Antibody variants against rice protein Os08g0218700

The target is the uncharacterized rice protein Os08g0218700/LOC_Os08g12160: AKEEKPVVVLPPAAAPGEAPSADAAAFVRSCCDTALQADRDGSSFCYYHLLPYAAFFEGNQVKVAEVAATILSTNLWVYVDQLRKVQGGAGKGDPNLNACVDDFSVAAGENITREALQSLGRLAAAGNGKRSKEDLENAQKWIKGVEKPYNGGIGKASGCEIGYLFTYSDDLPAQKTLGYTFDTASSLINHIKL

The starting antibody Fv, numbered sequentially along each chain, is: VH: EVQLVQSGAEVKKPGASVKVSCKASGYTFTDYYIHWVRQAPGQGLEWIGWIFPMSGQTQYNEKFQGRATLTADTSTSTAYLELSSLRSEDTAVYYCARHSHITFWYFDYWGQGTLVTVSS VL: DIVMTQSPDSLAVSLGERATINCKSSKSVLTSEWNKNYLAWYQQKPGQPPKLLIYWASTRESGVPDRFSGSGSGTDFTLTISSLQAEDVAVYYCQQYYKRPTFGQGTKVEIK

Predicted complex (target, then binder):
Amino acid sequence: AKEEKPVVVLPPAAAPGEAPSADAAAFVRSCCDTALQADRDGSSFCYYHLLPYAAFFEGNQVKVAEVAATILSTNLWVYVDQLRKVQGGAGKGDPNLNACVDDFSVAAGENITREALQSLGRLAAAGNGKRSKEDLENAQKWIKGVEKPYNGGIGKASGCEIGYLFTYSDDLPAQKTLGYTFDTASSLINHIKL
Amino acid sequence: EVQLVQSGAEVKKPGASVKVSCKASGYTFTDYYIHWVRQAPGQGLEWIGWIFPMSGQTQYNEKFQGRATLTADTSTSTAYLELSSLRSEDTAVYYCARHSHITFWYFDYWGQGTLVTVSS
Amino acid sequence: DIVMTQSPDSLAVSLGERATINCKSSKSVLTSEWNKNYLAWYQQKPGQPPKLLIYWASTRESGVPDRFSGSGSGTDFTLTISSLQAEDVAVYYCQQYYKRPTFGQGTKVEIK
């Protein structure tokens, strides 16, 4: 049976043509630069994709991580859907593609994703100095789990080699940005202060 | 910082095999694909294939399928290209290269190259 | 595979003048996901490995002089050297990374 779509809700993005305040935009820039300054394009990607949500953050770096994690979750689900379509079409019978569908379906799993996003929500609500170590560890555990198929599989059920998926690039547009979407969420989560 | 250091030049006879090494340092070897590219004298760049050291998986340009073997030794952070049944047309400089990001395969780090000369 | 075709095959340009190298891909390398072209340019001097100059079609690699610029989108791309220097004598390659990497055949730039 097809896995259920994750229960994730992004806050409202800025309306087309509506610019965020200078302070809100500067905050997003600062979070992205701090988390991703060593990555030549990572900070630019971070800013481009998070800026539409700038009004939501209200100076709270954990809300930035929460939105980044939600975008990652959404992109993973879209990617799994794309992989499944290729699996039923051009990639029928390809054992690597089958392994990739399996591995990314686990990474996009509803229960572990919901738990991670709920942990980030609690971290955002708690404020500085009152944040749960367990909640941060849950979020970090989730992001490491998402990393596994991305870095060439998990071993036993694995055989997912992302390099072979480049054959299907036309049918996998979510793959084009998934790396930076992952890096953005991972870096922002790992920069959360308790 | 990131370095890819290749083994020295080789002179081989037709029909022989050659094994070129590429020792990586300055990063986590298993996190990045290693690509192999060759360049015959006066010619352009020809992609041979990749290896992902974490999984040991490989993909080859079909021109080299059956003659090229890519391997990696994670204990020494070294990738290898072995090319068998050598012909004069295989005379080239062989490069290893690493990409900047696992999903974006533009190459910001290259080995210095290994000249392989195949002559009678 | 995406075929990359460069023009011209060779180019002679006087010192201080503009050099223009074109690259055409057999299909679009632009992604709508974040509006980026998956295209890189390399410089290769004799006896050296290729050196990354430009990625994402127009982003200069760190340490690359401002006289190098990349432009274009979709299937048609241009590398421009605004004021050719003696050290710019090299062969230039475009490369797509939208799919499995493929390179153009190269463009040799010489001083006239």

All structures and binding effects here are computed, not measured.

Heavy W50 lies against target E161, G163 and Y164. Is heavy W50Y likely to harm binding? Yes, the predicted harm is large, and the start remains the current lead. The mutant cannot be placed reliably on the target, which suggests that tyrosine's smaller ring is a poor substitute for the broad indole.

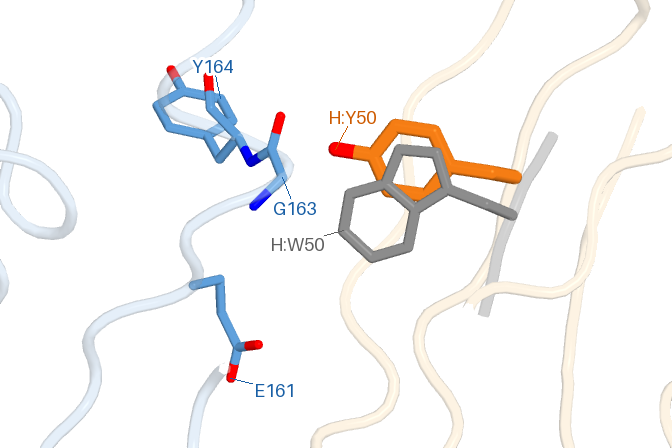
Heavy W50Y is shown with target E161, G163 and Y164, the old side chain in gray, the new in orange and the target residues in blue. These views use one predicted model apiece and draw its polar contacts as dashes; some don't hold up in repeat predictions, and the text doesn't count them.

Heavy H101 touches target G179 and Y180 and hydrogen-bonds to D183. Light Y98 rests on target K176, and its backbone bonds to S169 and K176. Is binding preserved in heavy H101Y + light Y98V? No, it is predicted to fall sharply. No trustworthy complex emerges, and the damage cannot be assigned to either mutation.

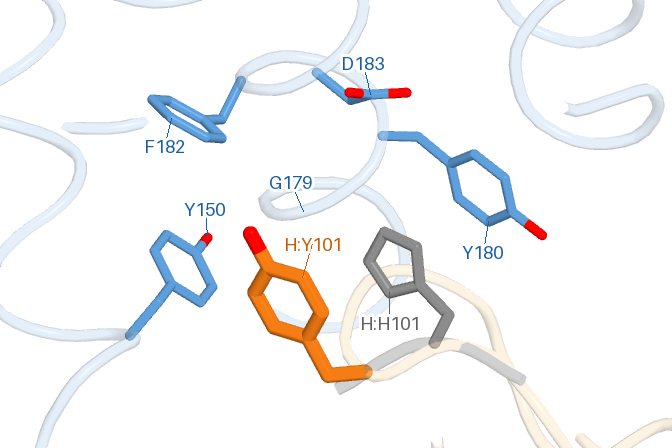
Heavy H101Y is shown with target Y150, G179, Y180, F182 and D183.

Light K99 touches target S169 and forms a salt bridge with D170, while light R100 only grazes target F166. Does light K99H + R100E loosen the antibody's hold? Yes, the modelled hold is reduced. Light E100 meets target F166 and hydrogen-bonds to T167, but light H99 keeps only the S169 contact. Giving up the salt bridge and adding negative charge near target D170 may outweigh the gains.

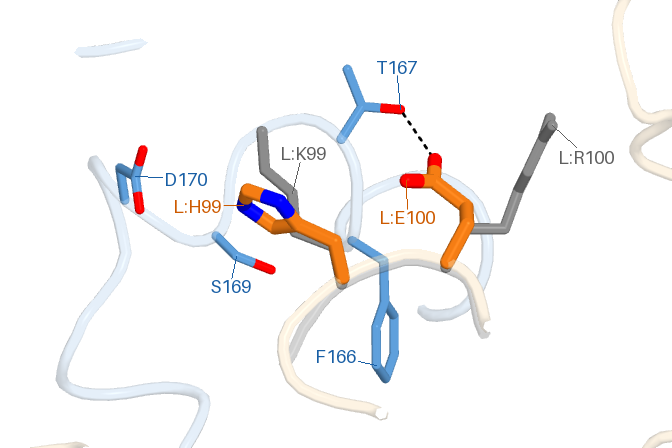
Light K99H + R100E is shown with target F166, T167, S169 and D170.

Light E33 leans on target P173, and heavy W50 covers target E161, G163 and Y164. Is heavy W50L + light E33L worse at binding than the current lead? Yes, it is predicted to be far worse, with no dependable binding geometry. Losing the indole could be enough, given heavy W50Y, so the effect of light E33L stays unknown.

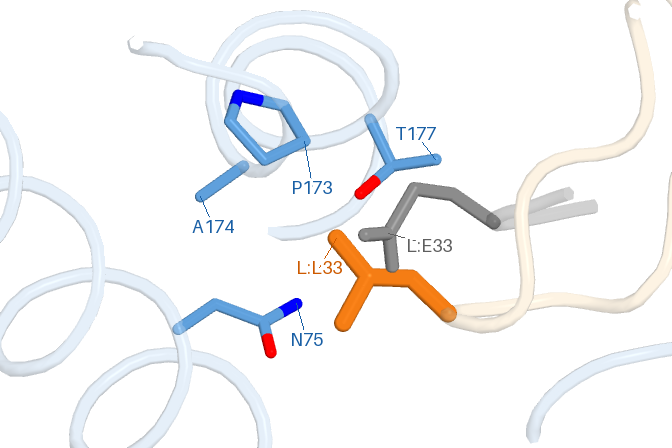
Light E33L is shown with target N75, P173, A174 and T177.

Heavy T103 touches only target Y150, and light R100 hardly reaches target F166. Is heavy T103F + light R100Y a gain, a loss or neutral for binding? It is a predicted gain, and this mutant becomes the current lead. Heavy F103 keeps target Y150 and adds I162, Q175 and G179. Light Y100 settles against target F166 and T167, hydrogen-bonding to T167 and the G163 backbone. Both rings probably fill underused, partly hydrophobic surface, though their contributions cannot be separated. Elsewhere, heavy Y33 loses its packing against target E161, as does heavy H101 against target Y180.

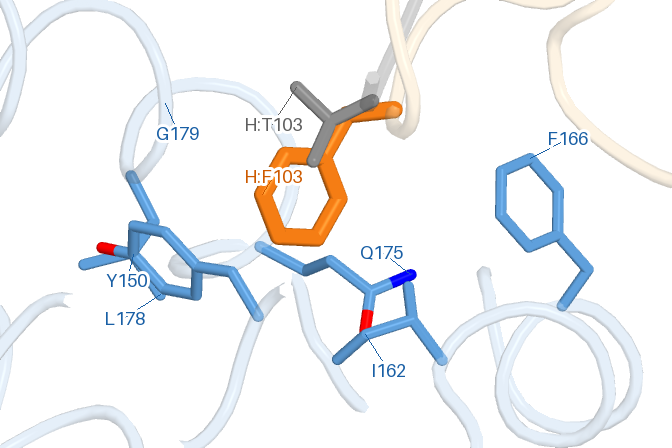
Heavy T103F is shown with target Y150, I162, F166, Q175, L178 and G179.

Light Y100 now engages target G163, F166 and T167, next to the stretch under heavy W50. Is heavy W50M + light Y100R likely to be harmful? Yes, the computed loss is severe, and no clear complex results. Flexible methionine probably cannot reproduce the flat face of tryptophan, and removing the tyrosine may add to the cost.

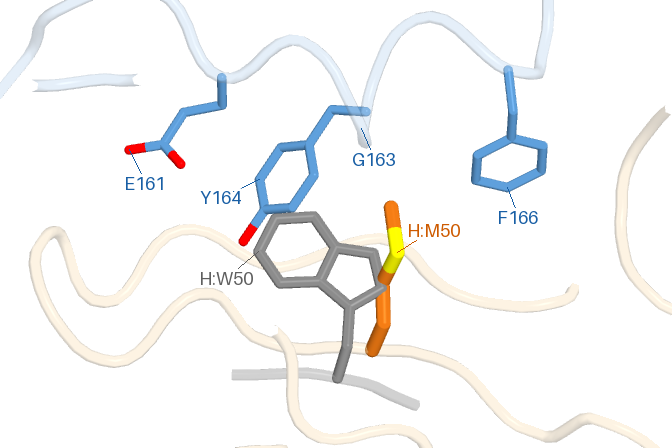
Heavy W50M is shown with target E161, G163, Y164 and F166.

In the current lead, heavy H101 sits against target G179. Is binding preserved in heavy H101I? No, it is expected to drop greatly, and the antibody's placement becomes uncertain. That modest contact does not explain so large an effect, although histidine's shape or polarity may help organize the heavy CDR3 loop.

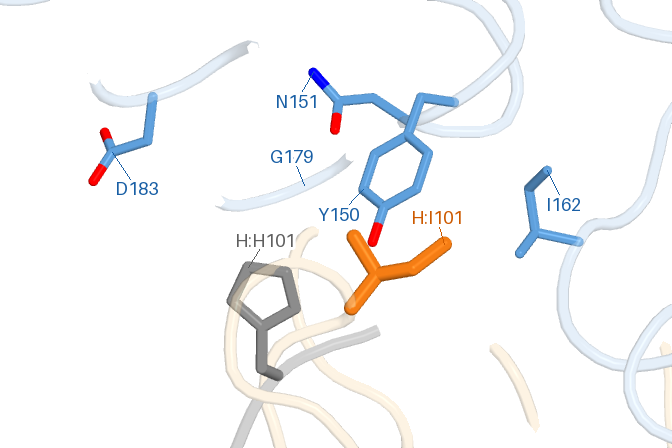
Heavy H101I is shown with target Y150, N151, I162, G179 and D183.

Heavy W50 and light Y100 both meet target G163, the first by packing and the second through a hydrogen bond. Does heavy W50Y + light Y100R weaken the hold? Yes, the predicted hold is much weaker, with no reliable arrangement to inspect. This agrees with heavy W50Y alone and says little about the light mutation.

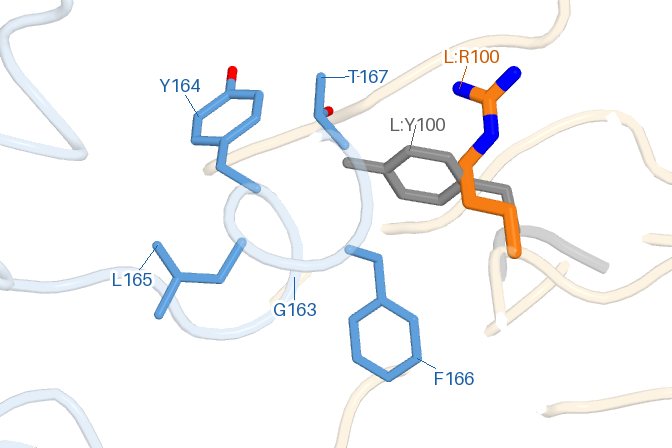
Light Y100R is shown with target G163, Y164, L165, F166 and T167.

Heavy W105 lies over target G163 and F166, which light Y100 also contacts. Is heavy W105D + light Y100R worse at binding than the current lead? Yes, it is computed to be far worse and yields no credible complex. Putting charges in place of two aromatic rings probably suits the nonpolar surface of target F166 poorly.

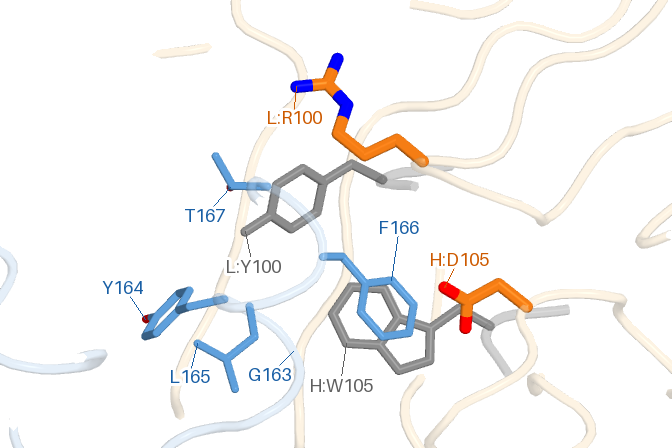
Heavy W105D + light Y100R is shown with target G163, Y164, L165, F166 and T167.

Heavy F104 rests against target Y180. Is heavy F104Y a gain, a loss or neutral? It is a predicted gain and joins the current lead. Heavy Y104 contacts target K176, G179 and Y180 and hydrogen-bonds to their backbone, while light T59 picks up a bond to target D41. The only addition is a hydroxyl, which likely anchors the ring to this helix.

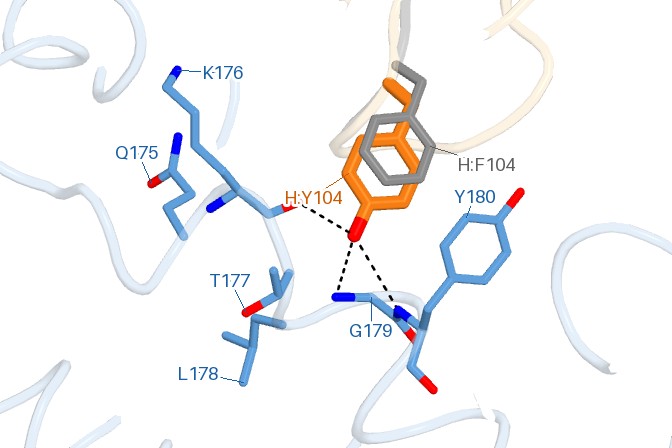
Heavy F104Y is shown with target Q175 through Y180.

Heavy F52 touches target G152 and E161, and heavy M54 touches target G152. Heavy Q57 lies against target E161 and Y164, bonding to the latter. Is heavy F52H + M54N + Q57N likely to harm binding? No, it is predicted to help slightly, and all three mutations carry forward. Heavy H52 and N57 both hydrogen-bond to target E161, and heavy N54 bonds to the backbone of target N151, though heavy position 57 loses its bond to Y164. Compact polar side chains seem, as a group, to suit these polar loop residues.

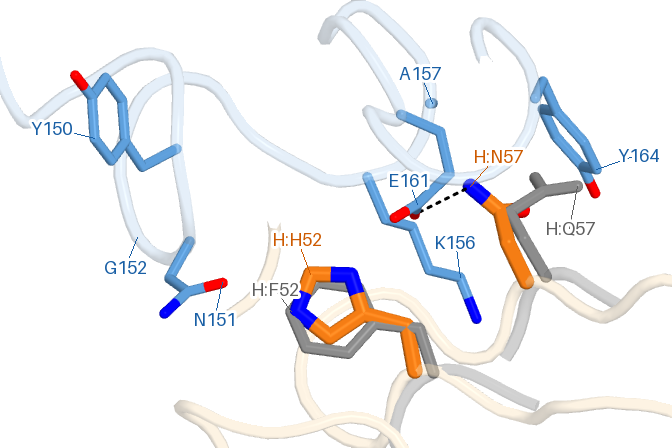
Heavy F52H + Q57N is shown with target residues including N151, G152, E161 and Y164.

Light W34 contacts target F45, H49, T177 and Y180. Light W56 touches target D41 and bonds to Y180, while light Y100 bonds to target T167 and the backbone of G163 and Y164. Is binding preserved in light W34H + W56F + Y100F? Yes, predicted binding is essentially preserved, and the current lead stays. Light H34 gives up target H49 but bonds to the K176 backbone. Light F56 still touches target Y180, and light F100 still covers target F166 and T167, both without hydrogen bonds. Ring packing may matter more than those bonds, or new bonds from heavy H52 to the target backbone may compensate.

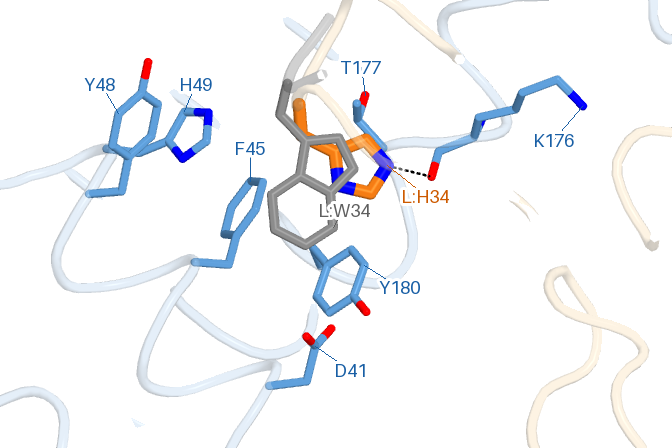
Light W34H is shown with target residues including F45, H49, K176, T177 and Y180.

Heavy W105 still covers target G163 and F166. Does heavy W105E reduce the hold? Yes, the modelled hold is reduced. Heavy E105 reaches target F166 but not G163, and light Y100 loses its bond to the G163 backbone. As with aspartate, an acid appears ill suited to this nonpolar patch.

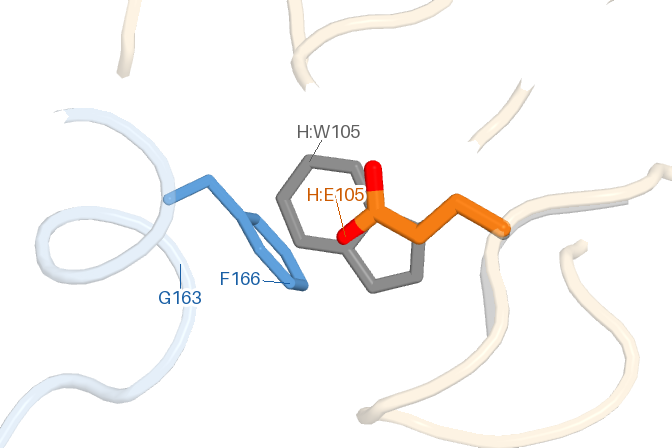
Heavy W105E is shown with target G163 and F166.

Heavy Q59 touches target Y164, heavy Y104 bonds to the target backbone at K176, G179 and Y180, and light Y55 skims target R40 and D41. Is heavy Q59M + heavy Y104N + light Y55N worse than the current lead? Yes, its predicted binding is slightly worse. Heavy M59 keeps target Y164 and light N55 bonds to target D41, but heavy N104 reaches only target Y180. The lost ring may cost a little more than the new bonds return.

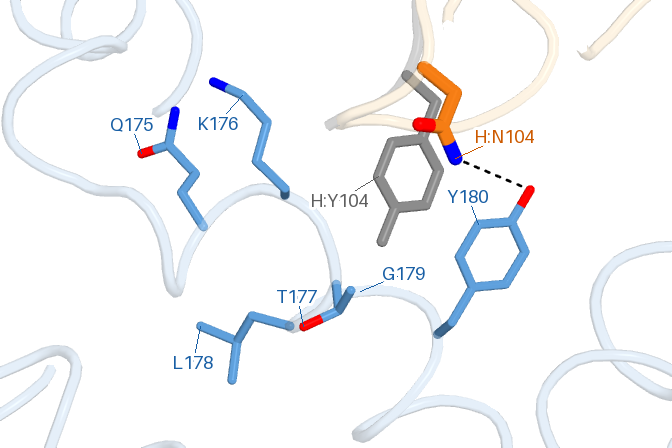
Heavy Y104N is shown with target Q175 through Y180.

The best design overall, predicted to bind far better than the start, carries heavy F52H + M54N + Q57N + T103F + F104Y and light R100Y: VH: EVQLVQSGAEVKKPGASVKVSCKASGYTFTDYYIHWVRQAPGQGLEWIGWIHPNSGNTQYNEKFQGRATLTADTSTSTAYLELSSLRSEDTAVYYCARHSHIFYWYFDYWGQGTLVTVSS VL: DIVMTQSPDSLAVSLGERATINCKSSKSVLTSEWNKNYLAWYQQKPGQPPKLLIYWASTRESGVPDRFSGSGSGTDFTLTISSLQAEDVAVYYCQQYYKYPTFGQGTKVEIK

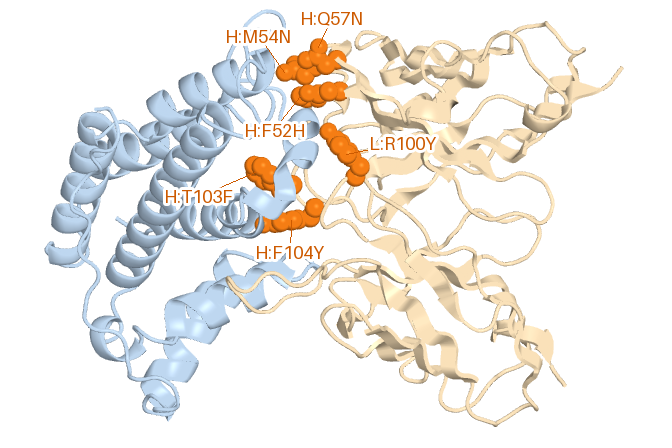
The final complex is shown with the target in pale blue, the antibody in pale orange and the side chains that differ from the start as orange spheres.

The predictions favor aromatic side chains against the target's helices. That means tryptophan at heavy 50 and 105 around target G163, Y164 and F166, and tyrosine at heavy 104 to reach the backbone near target Y180. Phenylalanine at heavy 103 and tyrosine at light 100 are favored as a pair, with histidine kept at heavy 101. Near target N151 and E161, compact hydrogen-bonding residues at heavy 52, 54 and 57 together add a little. Smaller rings at light 34 and 56 are tolerated alongside phenylalanine at light 100. The predictions argue against shrinking heavy W50, replacing heavy H101, putting an acid at heavy 105, or making light 99 and 100 jointly more negative near target D170.